A methionine on a helix of YozK, a DNA repair protein homolog from Bacillus subtilis, lies against two light-chain loops of a designed antibody Fv, offering them a flexible, nonpolar side chain to pack around. The structures and binding effects described here may be plausible, but all are computed, not measured.

The target sequence is: MTDYSQFPRENILCVDMKSFYASVSAVAMGLNPLTCYLAVVGNTDRQGSVVLAASPALKKDFGIKTGSRLFEIPEDPRIYIVNPQMKLFIRVSTEITKLFYRFVPEKCVHTYSID

The starting design is: VH: QVQLQESGPGLVKPSETLSLTCTVSGFSVSGAYWHWVRQAPGKGLEWLGVIDKKGSTTYNTPFTSRLTISVDTSKNQFSLKLSSVTAADTAVYYCARDFFRVIDHWGQGTLVTVSS VL: EIVLTQSPDFQSVTPKEKVTITCRASQSVDVRLHWYQQKPDQSPKLLIKHANQLQSGIPSRFSGSGSGTDFTLTINSLEAEDAATYYCQQAFSLPVTFGQGTKLEIK

Predicted complex (target, then binder):
């Protein structure tokens, strides 16, 4: 979340969905999305595969982020690697968008990316 | 595609050493942990041991005195040796890849019969 | 060592039925519980990892649930090709252990 104190007085909420897929996966597994170490990777059979999403703690403690390569992930027993569940991701993203429409007019909502 | 294939003699005499090799293709043997698992005819799955990326091994307790698992990175292979075999060691032997605590790929299995 | 006990040992079922197989661990394995399918004369095939995460390429009629000590594999609409033996496996601690298996046959 970016500090918006330098912008106009209107309240602007920017929700970054990039780590969202890792959070959705963590919650689905019953893990704490803020403290767990989780990466979403499409193809674990290729060491050059791209990390599609990384949990906040994985980024902070291991430096693994969206765009990292699978071979960069250290072998740590606390780390989970899961496949993307796009149907689940889309469903949750839709519910979050519906929630925003309850608080702001539709014209004020800009969906940055579901992926 | 990651593929694992077991190879070795299908018949071993009692008291001798059972020796198998798992050839890994499509993935570097240095990139994962590697297991041996066996299954006696009509029975369930029995874990034998694992070797990590650095060559450190952990063996199931009944096998600690007889089992050796090793890796050959130059051939992209890992191997099993089980000494002093008896008829009770007759089983299908599987090699398998462990990637971040998930055994996700298995070889096709090879039957080893221990008989005179 | 963690013992996994599956139930039932054997089940004969009609196609299109819902099938439930349970796995009980002797101590908590958190979500480090995986499910495998093994057809006659074949190697095990991973279905579900981490209790409820469907492996890539596995049909969506397969699902898993549970955490800690009690886990369930569900086949929501049984297909003929699902006749197999099913194993749970814990990856919480060494030694790795498997359940005794559940054999599933089609009527």
């Amino acid at each position: 979340m970016t500090d918006y104190s330098q912008f106009p007085r209107e309240n602007i909420l920017c929700v970054d969905m990039k780590s969202f897929y890792a959070s959705v996966s963590a919650v689905a597994m019953g893990l704490n999305p803020l403290t767990c170490y989780l990466a979403v990777v499409g193809n674990t059979d290729r060491q050059g595969s791209v990390v599609l999403a990384a949990s906040p703690a994985l980024k902070k403690d291991f430096g693994i982020k969206t765009g990292s390569r699978l071979f960069e992930i250290p072998e740590d027993p606390r780390i989970y690697i899961v496949n993307p569940q796009m149907k689940l991701f889309i469903r949750v993203s839709t519910e979050i968008t519906k929630l925003f429409y309850r608080f702001v007019p539709e014209k004020c909502v800009h969906t940055y990316s579901i992926d | 595609q990651v593929q694992l294939q077991e190879s070795g003699p299908g018949l071993v005499k009692p008291s001798e050493t059972l020796s198998l090799t798992c050839t890994v293709s499509g993935f570097s043997v240095s990139g994962a942990y590697w297991h041996w698992v066996r299954q006696a005819p009509g029975k369930g799955l029995e874990w034998l041991g694992v070797i990590d990326k650095k060559g450190s091994t952990t063996y199931n307790t009944p096998f600690t005195s007889r089992l050796t698992i090793s890796v050959d990175t130059s051939k992209n292979q890992f191997s099993l040796k089980l000494s002093s075999v008896t008829a009770a060691d007759t089983a299908v032997y599987y090699c398998a890849r462990d990637f971040f605590r998930v055994i996700d790929h298995w070889g096709q299995g090879t039957l080893v019969t221990v008989s005179s | 060592e963690i013992v996994l006990t599956q139930s039932p040992d054997f089940q004969s079922v009609t196609p299109k039925e819902k099938v439930t197989i349970t796995c009980r661990a002797s101590q908590s394995v958190d979500v480090r519980l995986h499910w495998y399918q093994q057809k006659p004369d074949q190697s095990p095939k991973l279905l579900i990892k981490h209790a409820n995460q469907l492996q890539s390429g596995i049909p969506s009629r397969f699902s898993g649930s549970g955490s800690g000590t009690d886990f369930t594999l569900t086949i929501n609409s049984l297909e003929a090709e699902d006749a197999a033996t099913y194993y749970c496996q814990q990856a919480f601690s060494l030694p790795v252990t498997f359940g005794q298996g559940t054999k599933l046959e089609i009527k």

Binder residues carry HC or LC for heavy or light chain, and residues without a prefix belong to the target. Numbering is sequential along each chain, not by an antibody scheme.

The methionine is Met29, which the LC covers along with the strand residues Tyr80 and Val82. HC Phe100 rests among Ile73, Pro74, Ile79 and Ile81, while HC Arg97 and HC Lys53 form salt bridges with Asp45 and Glu75, respectively. Each variant is compared with the template, meaning the best design so far.

The first variant carries LC V31I in CDR-L1, and predicted binding is slightly improved. The valine packs against Met29 and Tyr80; isoleucine keeps both and also reaches the target's Leu31. Its extra carbon probably buries a little more nonpolar surface. This variant becomes the template.

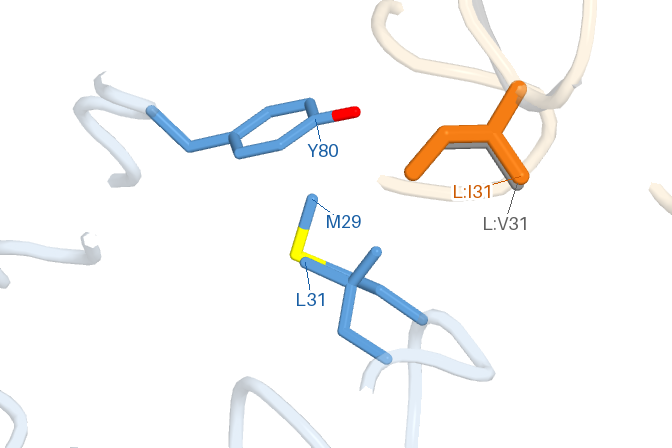
LC V31I, with the old side chain in gray, the new one in orange, and target Met29, Leu31 and Tyr80 in blue. Throughout, dashed lines are the polar contacts of just the one model drawn; the text goes by what most predictions agree on, which may be fewer bonds.

With HC G31D in CDR-H1, predicted binding is essentially unchanged. Glycine only grazes Gln47, whereas aspartate hydrogen-bonds to it; elsewhere, LC Arg32 stops packing against Tyr80. A new polar bond may gain little when both partners must give up water to form it. The template keeps glycine.

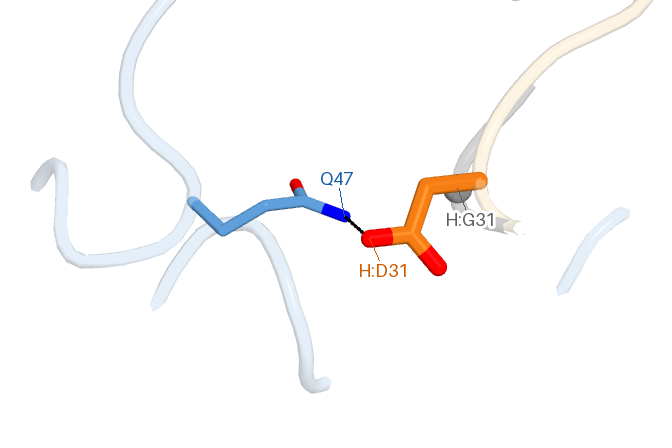
HC G31D beside target Gln47.

Combining HC Y33S, HC F99L, HC F100Y and LC I31V leaves predicted binding about the same. The smaller side chains all shed packing: HC Ser33 hardly reaches Glu75, HC Leu99 keeps Thr44 but loses Leu70, and LC Val31 retains only Tyr80. In CDR-H3, HC Tyr100 trades some of phenylalanine's packing for hydrogen bonds to the backbone of Leu70 and Ile73. Gains and losses may cancel, and none of these edits is kept.

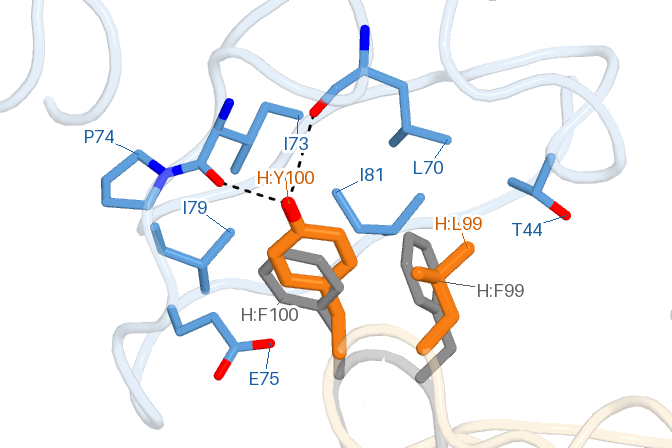
HC F100Y and HC F99L among target Thr44, Leu70, Ile73, Pro74 and Ile81.

HC R97K, at the base of CDR-H3, is about level with the template by the score. Arginine bonds to the Thr44 backbone and pairs with Asp45, while the shorter lysine just brushes Asp45. HC His105 also loses its bond to Asp45. New hydrogen bonds elsewhere, to Glu75, Pro77 and Gln85, may compensate. Arginine stays.

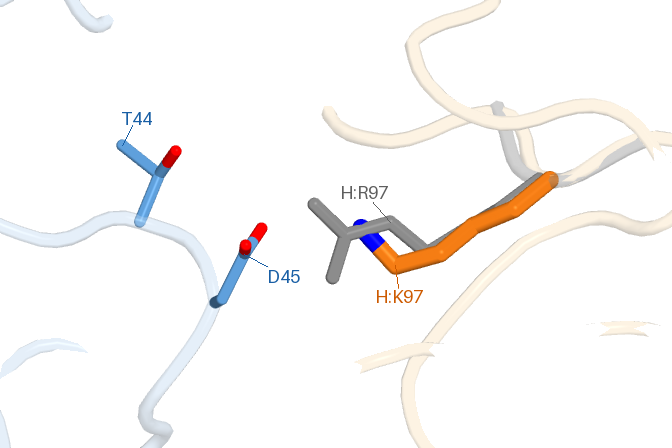
HC R97K with target Thr44 and Asp45.

LC Q55T in CDR-L2 makes no real difference to predicted binding. Glutamine has only a glancing contact with Asn83, and threonine has no lasting contact at all, so there seems little to lose here. The edit is dropped.

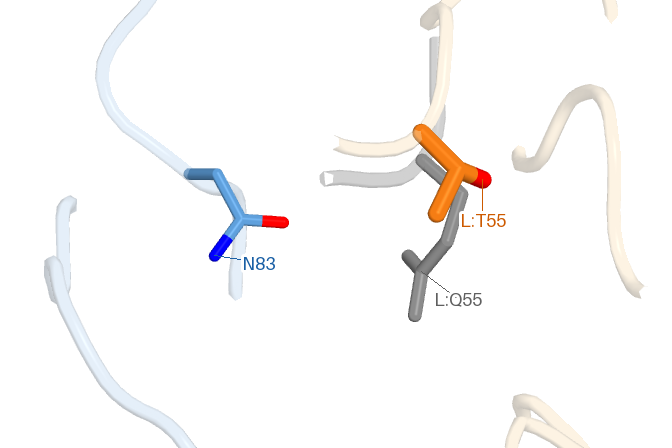
LC Q55T near target Asn83.

After LC V96P in CDR-L3, predicted binding is again unchanged, or nearly so. Neither residue holds a contact with the target. CDR-L2 picks up contacts with Val82, Asn83 and Gln85, but these bring no evident benefit, and the template stands.

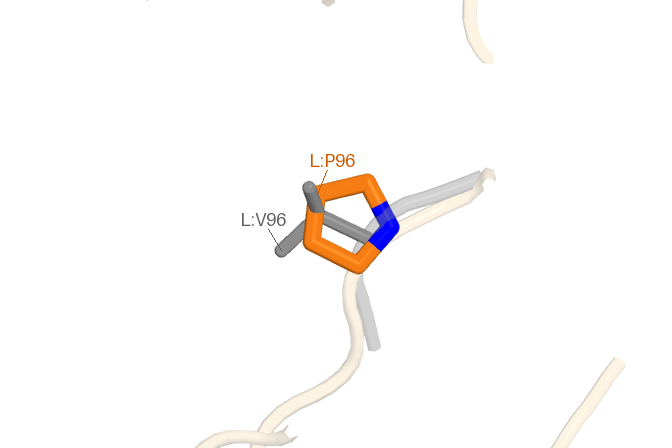
LC V96P, with no target residue close enough to draw.

The LC Q55H variant is neither clearly superior nor inferior by the score. Histidine, like glutamine, merely skims Asn83, which again suggests a position at the margin of the interface. Glutamine remains.

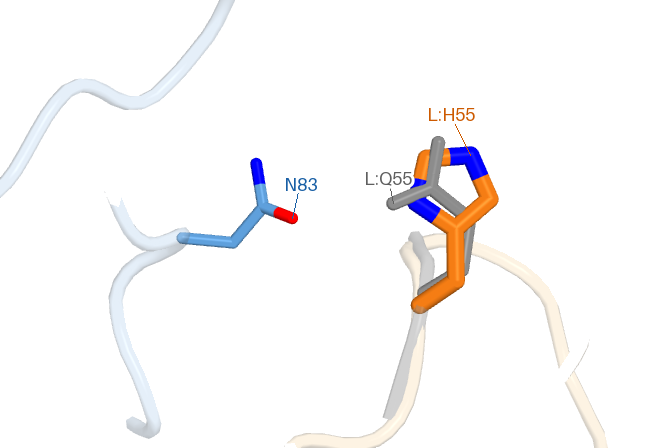
LC Q55H near target Asn83.

HC Y33S, HC F100Y, LC Q55L and LC A91F together leave predicted binding roughly unchanged. The serine gives up packing on Glu75, and the new tyrosine bonds to the Ile73 backbone but loses Glu75 and Ile79. LC Leu55 scarcely meets Asn83, and LC position 91 in CDR-L3 makes no stable contact as either alanine or phenylalanine. The added LC hydrophobicity thus appears to find no partner on the target, and the set is not adopted.

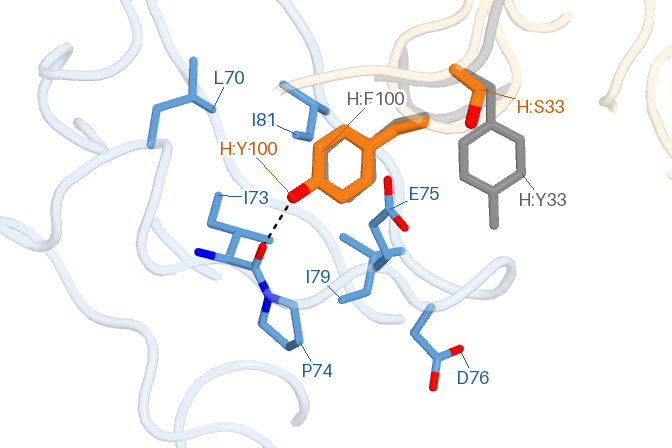
HC F100Y and HC Y33S with target Ile73, Pro74, Glu75, Ile79 and Ile81.

With HC G31D, HC F100Y, HC R101Y and LC I31V, predicted binding is greatly reduced. HC Asp31 engages Gln47, and HC Tyr101 lies against Pro77 as the arginine did. However, HC Tyr100 bonds to the Ile73 backbone while losing Pro74, Glu75 and Ile79, and LC Val31 lets go of Met29 and Leu31. The salt bridge from HC Lys53 to Glu75 also disappears. These losses may add up, but no single edit can be blamed. The template is retained.

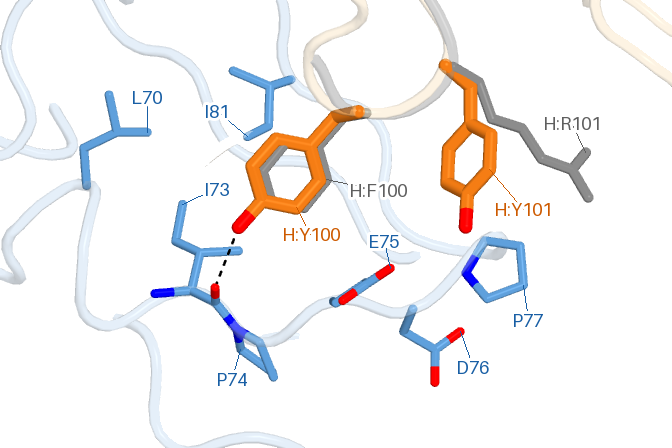
HC F100Y and HC R101Y along the target loop from Ile73 to Pro77, with Leu70 and Ile81.

LC Q53V in CDR-L2 is superior by the score. In this template the glutamine packs only against Met29, whereas valine touches both Met29 and Val82, and the neighbouring LC Leu54 gains a backbone hydrogen bond to Asn83. A nonpolar side chain probably suits this patch between helix and strand better than an amide does. The new template carries LC Ile31 and LC Val53.

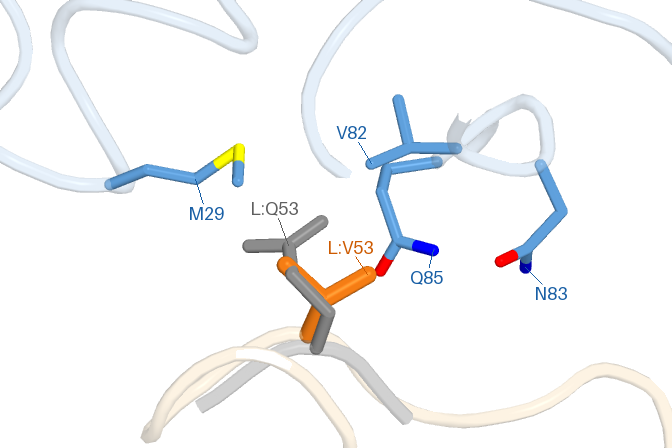
LC Q53V with target Met29, Val82, Asn83 and Gln85.

When HC F100Y is made alone, predicted binding is reduced. Local contacts do not explain this, since tyrosine keeps phenylalanine's packing partners, adds Glu75, and bonds to the backbone of Ile73 and Pro74. The cost may lie at Asp45, which loses its salt bridge with HC Arg97 and its packing with HC Phe27, although HC R97K loses that bridge without evident harm. The variant is set aside.

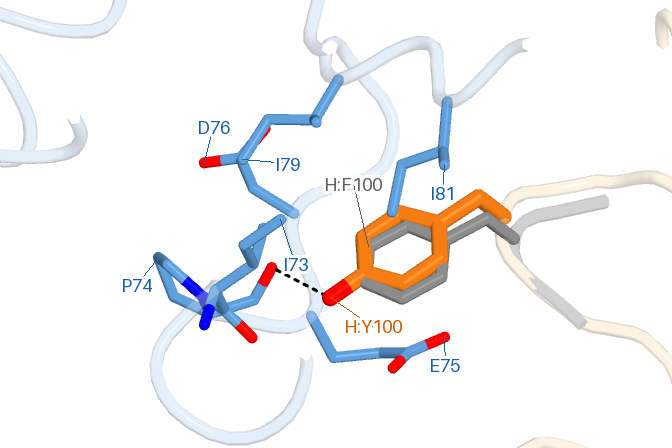
HC F100Y among target Ile73, Pro74, Glu75, Ile79 and Ile81.

LC A91L leaves predicted binding much as it was. Leucine, like alanine, has no persistent target contact. Changes elsewhere, including a salt bridge from HC Arg101 to Glu75, yield no clear advantage, and the template is unaltered.

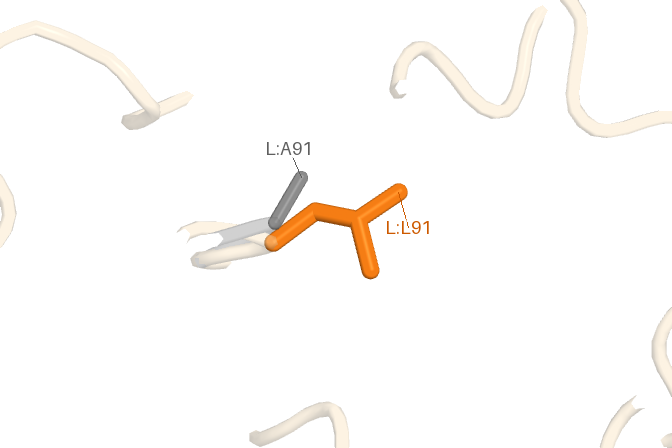
LC A91L, with no target residue within drawing range.

For HC R101Y in CDR-H3, predicted binding is effectively unchanged. Arginine only brushes Pro77 in this template, while the tyrosine ring lies against Asp76 and Pro77. HC Lys53 meanwhile stops packing against Glu75, perhaps offsetting the gain. The edit is not kept.

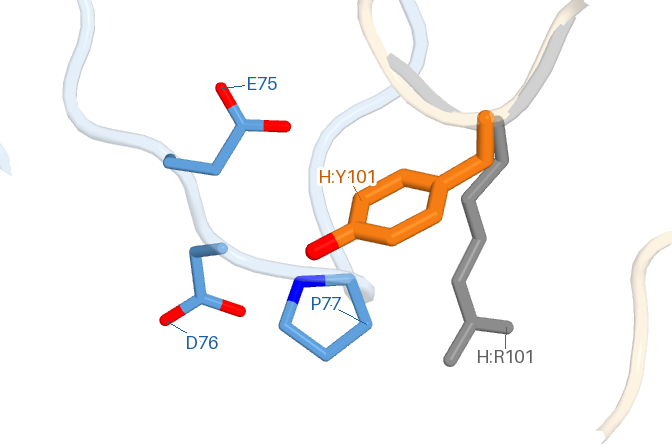
HC R101Y beside target Glu75, Asp76 and Pro77.

HC R101Q also roughly ties with the template by the score. Glutamine packs against Pro77 and bonds to its backbone, where arginine had only a faint contact. Charged, aromatic and neutral polar side chains fare alike, suggesting a tolerant position. Arginine stays.

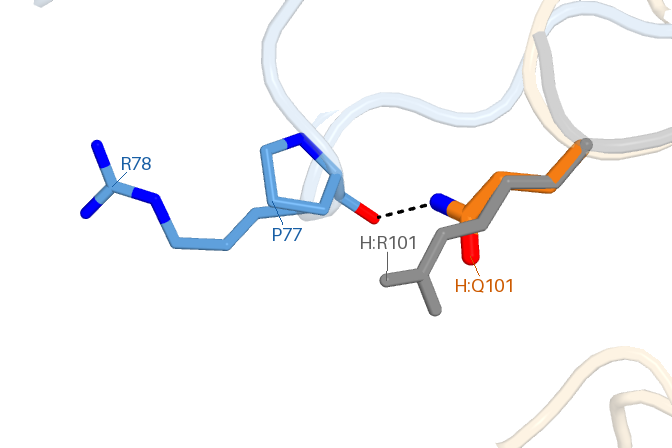
HC R101Q beside target Pro77 and Arg78.

The next variant combines HC G31D, HC F100Y, LC V53W and LC A91L, and predicted binding is improved. LC Trp53 keeps valine's contacts with Met29 and Val82, extends to Ser25, Gln85 and Leu88, and hydrogen-bonds to the Asn83 backbone. Its indole offers both a broad nonpolar face and an NH donor. HC Asp31 bonds to Gln47, HC Tyr100 bonds to the backbone of Ile73 and Pro74 while losing packing on Pro74, and LC Leu91 finds no steady partner. Tryptophan is the likeliest source of the gain, since none of the other edits helps alone, though they may act differently together. All four enter the template.

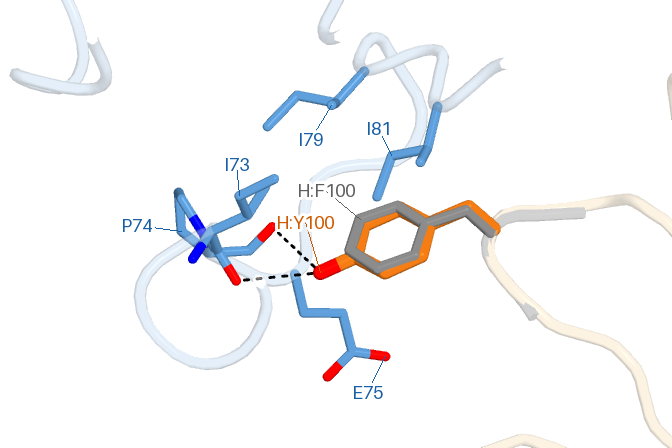
HC F100Y with target Ile73, Pro74, Glu75, Ile79 and Ile81.

LC W53Q, which restores the starting residue, is far inferior by the score. Glutamine still touches Met29 and Val82, but loses Ser25, Gln85, Leu88 and the bond to the Asn83 backbone. Across the interface, HC Phe27 parts from Asp45 and HC Tyr33 from Glu75, although HC Lys53 regains its salt bridge. This single edit isolates the value of tryptophan over glutamine, which probably comes from its wider coverage of the patch. Tryptophan stays.

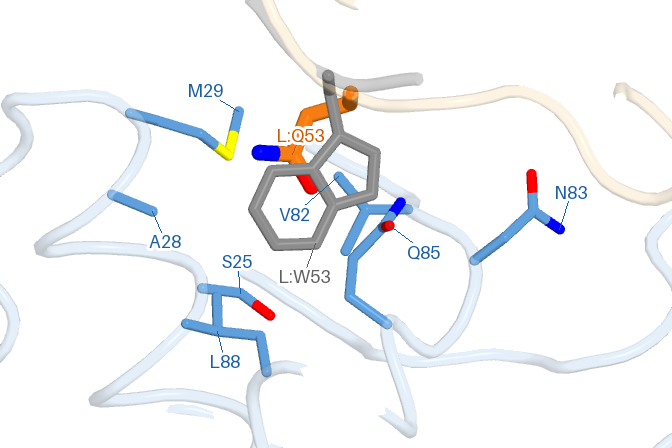
LC W53Q with target Ser25, Met29, Val82, Asn83, Gln85 and Leu88.

The best design overall therefore carries HC G31D, HC F100Y, LC V31I, LC Q53W and LC A91L. Its predicted binding is greatly improved over the start, and its interface is modelled with confidence.

Its sequence is: VH: QVQLQESGPGLVKPSETLSLTCTVSGFSVSDAYWHWVRQAPGKGLEWLGVIDKKGSTTYNTPFTSRLTISVDTSKNQFSLKLSSVTAADTAVYYCARDFYRVIDHWGQGTLVTVSS VL: EIVLTQSPDFQSVTPKEKVTITCRASQSVDIRLHWYQQKPDQSPKLLIKHANWLQSGIPSRFSGSGSGTDFTLTINSLEAEDAATYYCQQLFSLPVTFGQGTKLEIK

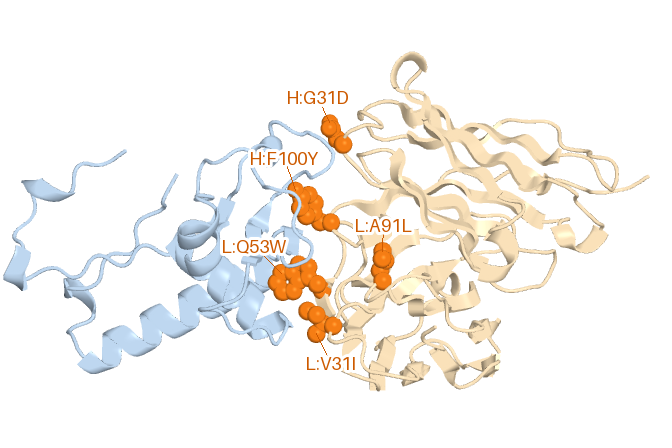
The whole final complex, with the target in pale blue, the binder in pale orange, and side chains that differ from the start as orange spheres.

The predictions chiefly favor fuller nonpolar coverage around Met29. At LC position 53, valine is superior to glutamine and the best design has tryptophan, which spans helix and strand and bonds to the Asn83 backbone. At LC position 31, isoleucine gives a smaller gain, apparently by reaching the target's Leu31.

On the HC side, the favored models hold an aromatic ring at position 100 against Ile73, Ile79 and Ile81. Phenylalanine is superior in the direct comparison, even though the best design carries tyrosine. They also retain HC Phe27 and HC Arg97 at Asp45, HC Tyr33 and HC Lys53 at Glu75, and HC Phe99 at Thr44 and Leu70, though none of these is shown to be essential. Single edits at HC positions 31 and 101 or LC positions 55, 91 and 96 do little for predicted binding, even when they add hydrogen bonds. The predictions argue against returning to glutamine at LC position 53, and against pursuing extra polar bonds while several existing contacts slip away.